Fitting a nanobody to the helical surface of HcpA

A surface that mixes oily and charged groups poses a double problem: a binder must cover the nonpolar side chains without stranding the polar ones away from water. The site on beta-lactamase HcpA from Morganellaceae presented such a mixture, with aromatic and aliphatic side chains lying near acids, amides and an arginine. All structures and outcomes described here were predicted by a model, and none was measured in an experiment.

The target sequence was: MYYDGKGVKQDYHQAFQWFTKAADKGDATAQGLLGFMYDNGEGVRQNKPLAKKWFGKSCDNGEQAGCTMYKRLNESGY

The starting nanobody was: EVQLLESGGGEVQPGGSLRLSCAASGFTFDYDLSSWYRQAPGKQREWVSVIGLFGGTYYAESVKGRFTISRDNAKNTLYLQMSSLRAEDTAVYYCVRSLFSSGPGQFRSETYWGQGTLVTVKP

Here is the predicted structure of the unmutated complex.
Amino acid sequence: MYYDGKGVKQDYHQAFQWFTKAADKGDATAQGLLGFMYDNGEGVRQNKPLAKKWFGKSCDNGEQAGCTMYKRLNESGY
Amino acid sequence: EVQLLESGGGEVQPGGSLRLSCAASGFTFDYDLSSWYRQAPGKQREWVSVIGLFGGTYYAESVKGRFTISRDNAKNTLYLQMSSLRAEDTAVYYCVRSLFSSGPGQFRSETYWGQGTLVTVKP
């Protein structure tokens, strides 16, 4: 797994699956991370409405960054 | 044992600049999510910025355009470049690293906070 772009981006898909499983179990940090991945289109195709949904879950589970990003996307019409 | 060493704080006049650093050691992880938070005296702690696994950067509205988060993976160090500082930026700034790893049968996440570094912007 490479954070700095070293190697190919195939590792994004495995990481995405791991984060999705954790997020489905209510891990607020994983939920926020999925929000950022969907918002930015990193490792997945960009999807702002889905990013907002994950940020909202992260916010509900205590992550302030999720609350901020949920509000931002909501105010932008997503 | 995970250790975060923050540095770069201090006093600065309005309009000034500072660069905060957060060097990490003792990590065993597949991925990390790195953030800065701050807490002004008597206020709730607030999120400032995050840099994602793939380098995407995000900022709280109050610092957007003035602060830049970055990460040097070779040095395992997180940075926050702060410019155009204002009195309302006065706070203790915390480096926050969230580790993601897989072990036998389980995906795990753990979050570590630095001790904090004081930034004072004169009125």
């Amino acid at each position: 797994m490479y954070y700095d772009g070293k190697g190919v981006k195939q590792d994004y898909h495995q990481a995405f699956q791991w984060f999705t499983k954790a997020a489905d179990k209510g891990d607020a940090t994983a939920q926020g991370l999925l929000g950022f991945m969907y918002d930015n289109g990193e490792g997945v195709r960009q999807n702002k409405p889905l990013a907002k949904k994950w940020f909202g879950k992260s916010c509900d589970n205590g992550e302030q960054a999720g609350c901020t990003m949920y509000k931002r996307l909501n105010e932008s019409g997503y | 044992e995970v250790q975060l060493l923050e540095s770069g704080g201090g006093e600065v006049q309005p309009g000034g600049s500072l660069r905060l650093s957060c060097a990490a050691s003792g990590f065993t992880f597949d991925y990390d999510l790195s953030s800065w938070y701050r807490q002004a005296p008597g206020k709730q702690r607030e999120w400032v910025s995050v840099i994602g696994l793939f380098g995407g950067t995000y900022y709280a509205e109050s610092v957007k355009g003035r602060f830049t988060i970055s990460r040097d993976n070779a040095k395992n160090t997180l940075y926050l470049q702060m410019s155009s500082l204002r009195a309302e930026d006065t706070a203790v700034y915390y480096c926050v690293r969230s580790l993601f790893s897989s072990g036998p049968g389980q995906f795990r996440s753990e979050t570590y906070w630095g001790q904090g570094t004081l930034v004072t912007v004169k009125p």

Residues are numbered sequentially along each chain, not by an antibody convention, and belong to the nanobody unless marked as the target's. Each design was compared with the parent sequence, the best found up to that point, and its substitutions were carried forward only if it improved on that parent.

1. Tyr58→Arg in CDR2 was combined with Phe107→Tyr in CDR3. Tyr58 had lain against target Phe36 and Met69, hydrogen-bonding to the backbone of the former, while Phe107 had touched target Trp18, Phe19 and Ala22. Predicted binding was reduced. The complex could not be modelled reliably, and neither substitution could be singled out.

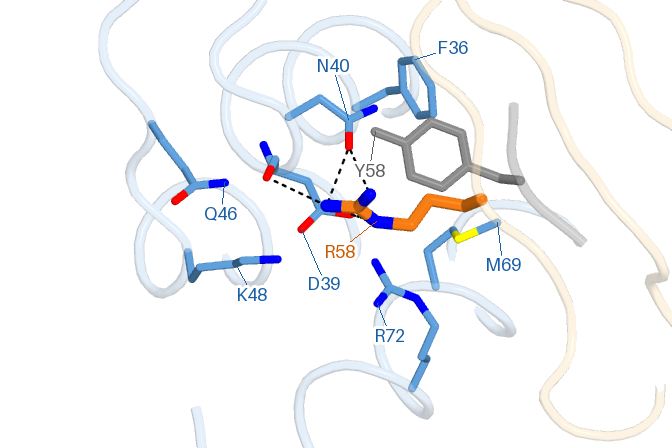
Tyr58→Arg near target Phe36, Met69 and Arg72, with the old side chain gray, the new one orange and target residues blue. Here and below, any dashes link polar atoms that lie close in one sampled model; the text goes by what most predictions agree on, which may be fewer bonds.

2. Tyr31→Phe altered a CDR1 ring resting on target Ala15 and Phe19, and Ser98→Asp replaced a CDR3 residue that grazed target Thr29. Predicted binding was essentially unchanged. Phe31 kept the same partners and Asp98 settled against target Thr29, suggesting that the Tyr31 hydroxyl had contributed little.

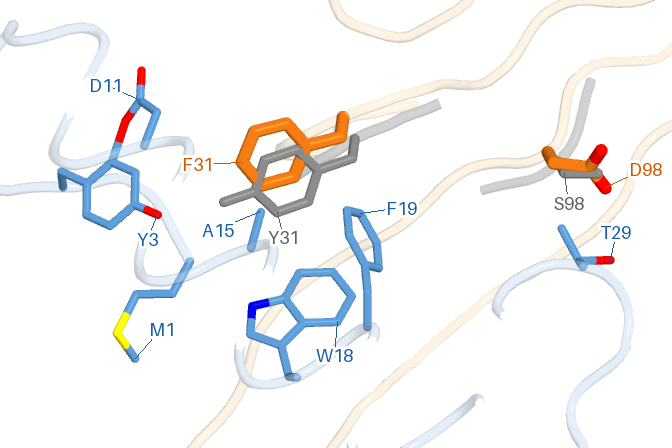
Tyr31→Phe and Ser98→Asp with target Ala15, Phe19 and Thr29.

3. Tyr58→Phe removed only the hydroxyl from the ring beside target Phe36 and Met69. This reduced predicted binding and left the nanobody's placement uncertain. Since a phenylalanine side chain cannot make the same hydrogen bond, the position probably needed a polar group as well as a ring.

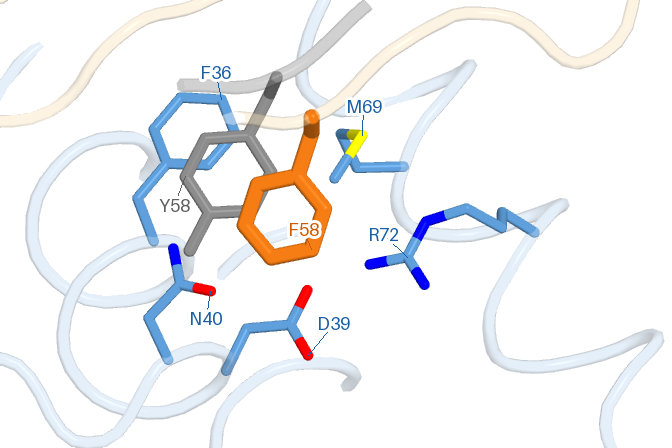
Tyr58→Phe beside target Phe36, Asp39, Asn40 and Met69.

4. Tyr58→Phe was next paired with Phe29→Ile, at a CDR1 position that had only brushed target Tyr3. Predicted binding was greatly reduced, and no dependable structure emerged. The larger loss than in design 3 implicated Phe29→Ile, perhaps because the original ring supported the shape of its loop.

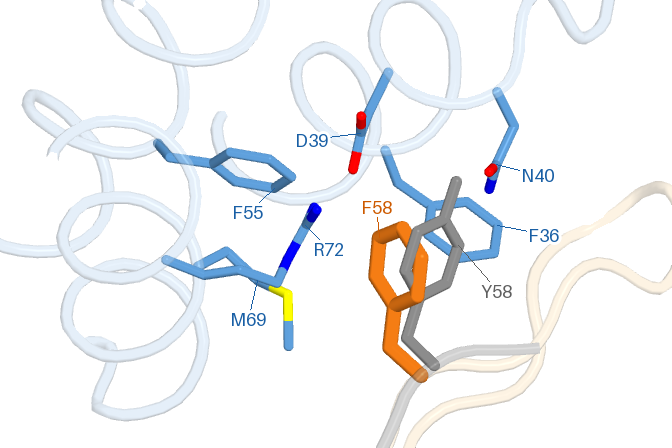
Tyr58→Phe among target Phe36, Asn40, Phe55 and Met69.

5. Tyr59→Glu changed a CDR2 residue whose backbone bonded to target Arg72, and Phe100→Gly removed a CDR3 ring from target Phe19, Thr29 and Leu33. The pair left predicted binding about the same. The backbone bond survived, but Gly100 made no lasting contact. Leu99 now reached target Phe19, and Tyr58 switched its hydrogen bond to target Asn40, so rearrangement may have offset the missing ring.

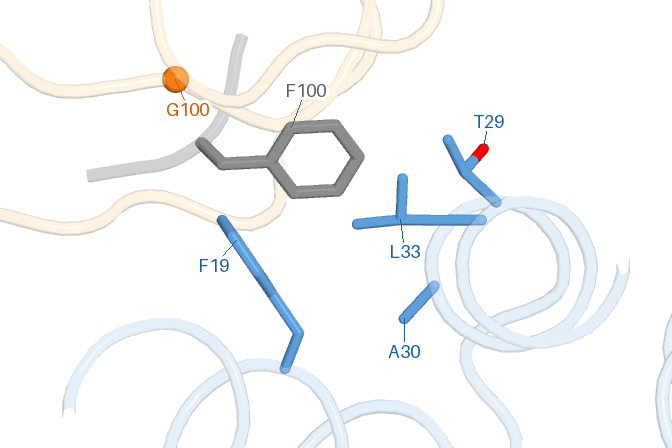
Phe100→Gly with target Phe19, Thr29 and Leu33.

6. Tyr58→Asn and Tyr59→Glu replaced the ring on target Phe36 and Met69 and its neighbor at target Arg72. Predicted binding was reduced, with no trustworthy geometry to inspect. Because Glu59 had been tolerated in design 5, the shorter, nonaromatic Asn58 was the likelier cause.

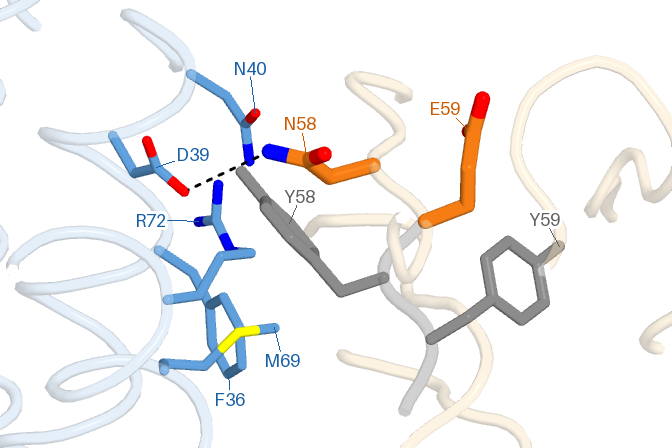
Tyr58→Asn and Tyr59→Glu near target Phe36, Met69 and Arg72.

7. Tyr31→Trp and Leu33→Phe enlarged CDR1. Tyr31 had touched target Ala15 and Phe19, and the nanobody's Leu33 had met the target's Leu33. Predicted binding improved, and this became the parent sequence. The nanobody shifted, with Trp31 against target Ala15 and Phe33 spanning target Thr29, Leu33 and Phe36. Broader nonpolar coverage plausibly outweighed losses such as the backbone bond from Arg45 to target Gln64, although neither substitution was tested alone.

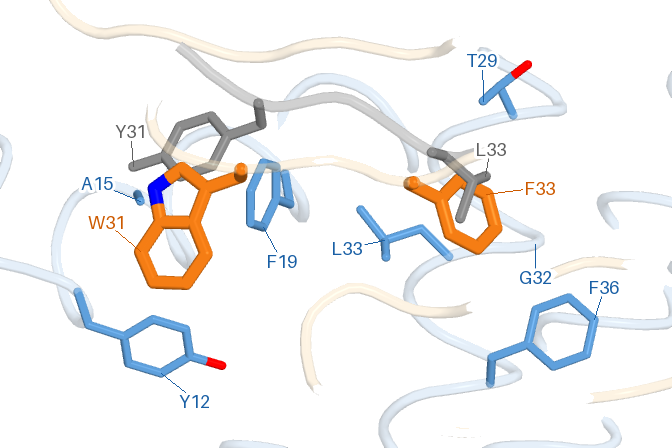
Tyr31→Trp and Leu33→Phe facing target Ala15, Thr29, Leu33 and Phe36.

8. Gly52→Thr added a side chain where CDR2 had scarcely reached target Glu42. The substitution improved predicted binding and was kept. Thr52 lay against target Phe36 and hydrogen-bonded to target Glu42, while Phe100 gained contact with target Leu33. With both a methyl and a hydroxyl, threonine appeared well suited to the boundary between a ring and a carboxylate.

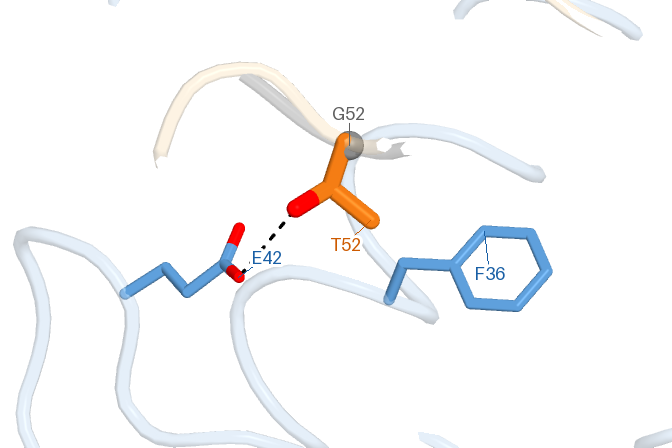
Gly52→Thr with target Phe36 and Glu42.

9. Phe100→Val shortened the side chain lying on target Phe19 and Leu33. A large reduction in predicted binding followed. Valine still touched target Phe19 but no longer reached target Leu33. Size alone could not explain this, since glycine had been tolerated in design 5; the shifted parent may have depended more on the ring.

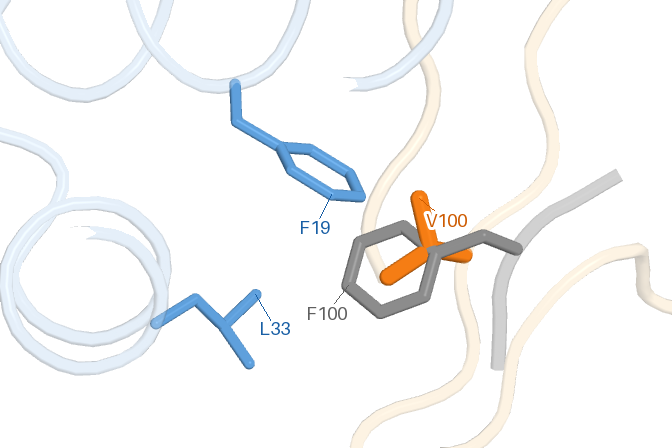
Phe100→Val beside target Phe19 and Leu33.

10. Trp31→Lys replaced an indole then resting on target Tyr12 and Ala15, and Ser34→Ala changed a residue with no steady target partner. Predicted binding was sharply reduced. Lys31 hydrogen-bonded to target Tyr12, but the nanobody moved, separating Phe33 from target Thr29 and Leu53 from target Leu33. The new bond probably could not repay the lost packing, though an indirect effect of Ala34 remained possible.

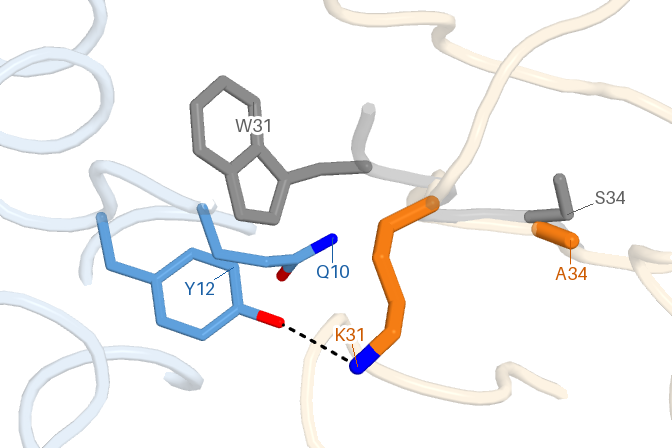
Trp31→Lys and Ser34→Ala near target Gln10 and Tyr12, with the old nanobody overlaid on the new pose.

11. Gly56→Ser and Ser109→Phe came together. Gly56 in CDR2 had skimmed target Asn40 and Glu42, while Ser109 in CDR3 had no persistent contact in this parent. Predicted binding was improved, and both were carried forward. Ser56 hydrogen-bonded to target Asn40 and Glu42, and Phe109 nestled among target Trp18, Phe19, Thr29, Ala30 and Leu33. Phe100 traded target Leu33 for target Ala15 and Trp18. The gain could have come from the polar bonds, the nonpolar burial or both.

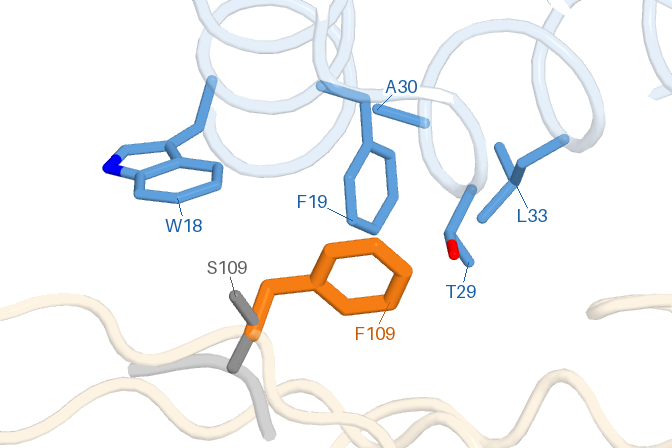
Ser109→Phe among target Trp18, Phe19, Thr29, Ala30 and Leu33.

12. Phe54→Gly removed a CDR2 ring that had leaned on target Tyr12 and Glu42. Predicted binding was reduced. Gly54 made a backbone hydrogen bond to target Glu42, but Phe33, Leu53 and Phe100 all lost contacts, suggesting that the ring had also helped seat the wider interface.

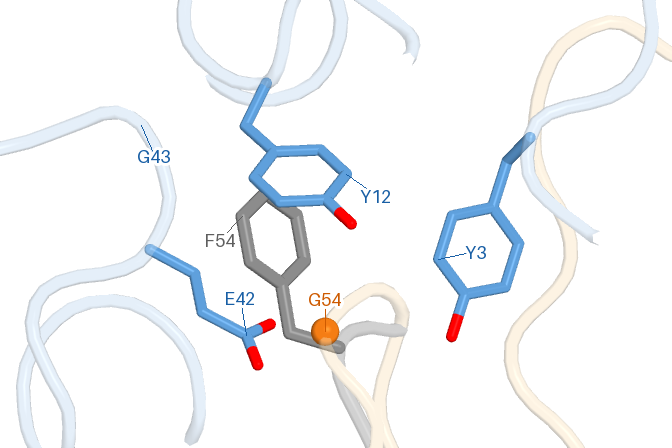
Phe54→Gly near target Tyr12, Glu42 and Gly43.

13. Phe33→Trp enlarged the ring on target Thr29, Leu33 and Phe36, while Phe54→Glu replaced the one on target Tyr12 and Glu42. Together they greatly reduced predicted binding. Trp33 exchanged target Thr29 for target Met37, and Leu53 left target Phe19 and Leu33. Glu54 hydrogen-bonded to target Tyr12 but brought its negative charge close to target Glu42. Crowding and repulsion were both plausible causes.

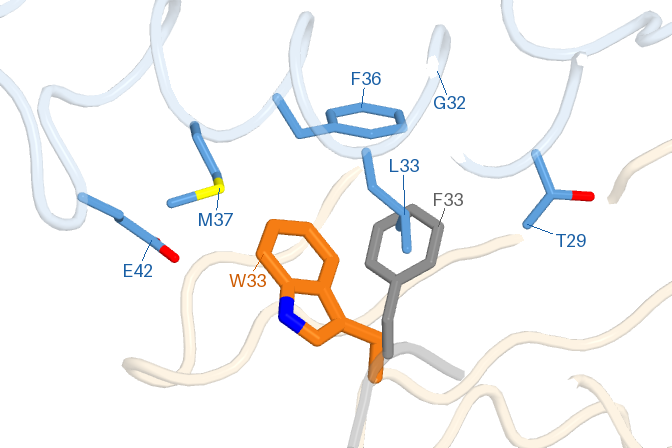
Phe33→Trp with target Thr29, Leu33, Phe36 and Met37.

14. Leu53→Glu put an acid where leucine had covered target Phe19 and Leu33, and Phe54→Tyr added a hydroxyl to the ring on target Tyr12 and Glu42. The result was reduced predicted binding. Tyr54 kept those partners and bonded to the backbone of target Gly43, whereas Glu53 hardly engaged the target. Losing leucine was the likelier problem, since a carboxylate is costly to bury against hydrocarbon.

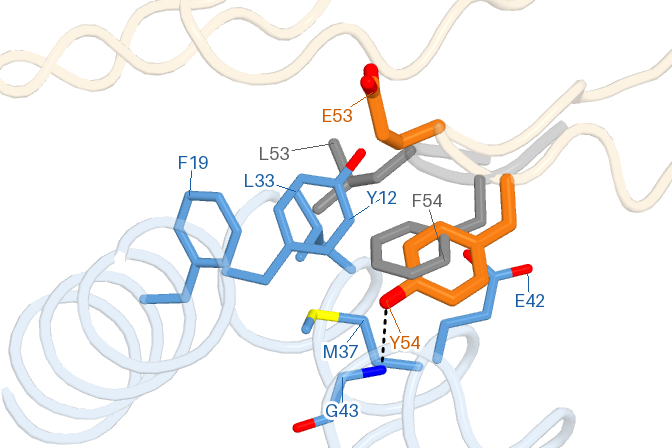
Leu53→Glu and Phe54→Tyr near target Tyr12, Phe19, Leu33 and Gly43.

15. Tyr58→Trp accompanied Phe109→Tyr. Tyr58 had covered target Phe36 and Met69 while bonding to target Asp39 and Asn40, and Phe109 had occupied the patch around target Trp18 and Phe19. Predicted binding was strongly reduced. Trp58 retained much of the packing but lost the bond to target Asn40. Tyr109 left its patch and bonded to target Asp27, perhaps because a hydroxyl fitted poorly in nonpolar surroundings. Either change could have driven the loss.

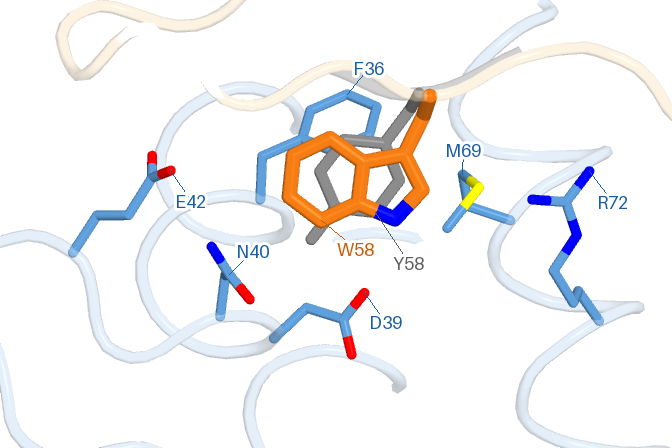
Tyr58→Trp beside target Phe36, Asp39, Asn40 and Met69.

16. Gly55→Asn altered a residue in glancing contact with target Glu42, and Ser56→Glu replaced the serine bonded to target Asn40 and Glu42. Predicted binding was greatly reduced. The nanobody shifted, Asn55 found no stable partner, and Glu56 touched target Asn40 without serine's hydrogen bonds. Repulsion from nearby target Glu42 probably contributed, and replacing glycine may also have strained the loop.

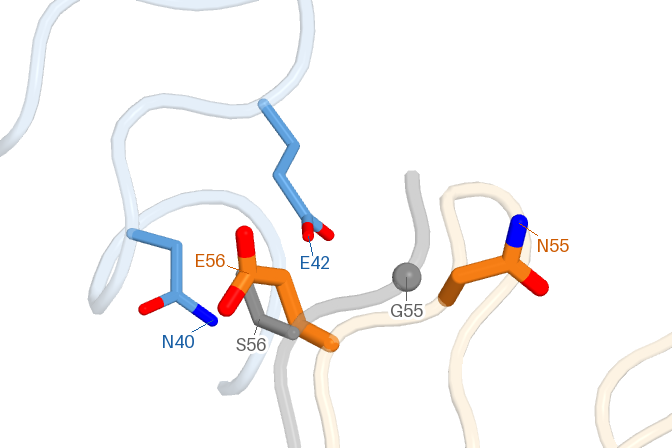
Gly55→Asn and Ser56→Glu with target Asn40 and Glu42.

Design 11 was the best overall, carrying Tyr31→Trp, Leu33→Phe, Gly52→Thr, Gly56→Ser and Ser109→Phe. Its predicted binding was greatly improved over the start, and its interface was modelled with confidence.

Its sequence was: EVQLLESGGGEVQPGGSLRLSCAASGFTFDWDFSSWYRQAPGKQREWVSVITLFGSTYYAESVKGRFTISRDNAKNTLYLQMSSLRAEDTAVYYCVRSLFSSGPGQFRFETYWGQGTLVTVKP

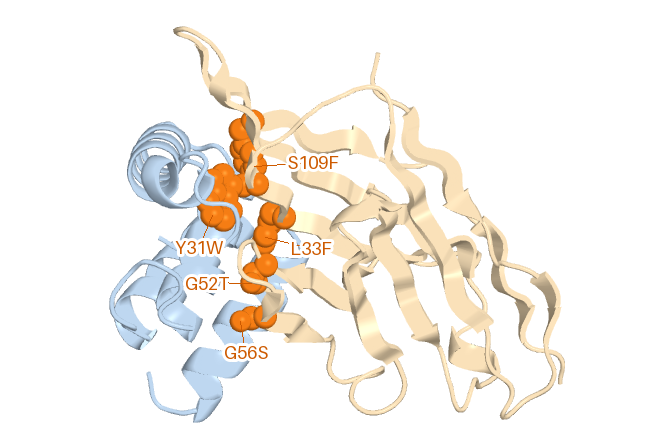
The whole final complex, with the target pale blue, the nanobody pale orange and side chains that differ from the start as orange spheres.

The predictions favored broad nonpolar coverage of the target's Trp18, Phe19, Leu33 and Phe36, supplied by Phe33, Leu53, Phe100, Phe107 and Phe109, with the rings of Trp31 and Phe54 against target Tyr12. Along the polar edge they favored neutral hydroxyl groups: small Thr52 and Ser56 at target Glu42, and Tyr58, which combined aromatic packing with bonds to target Asp39 and Asn40. Framework residues completed the modelled interface but were never varied: Tyr37 at target Glu63, Trp47 at target Gln64, Ala65 and Thr68, and Glu61 in a salt bridge with target Arg72.

The predictions disfavored every tested replacement of Tyr58 and, in the later parents, shrinking Phe54 or Phe100. With less certainty, because the substitutions came in pairs, they also argued against acids near target Glu42, charges at positions 31 and 53, a bulkier ring at 33 and a hydroxyl on the ring at 109.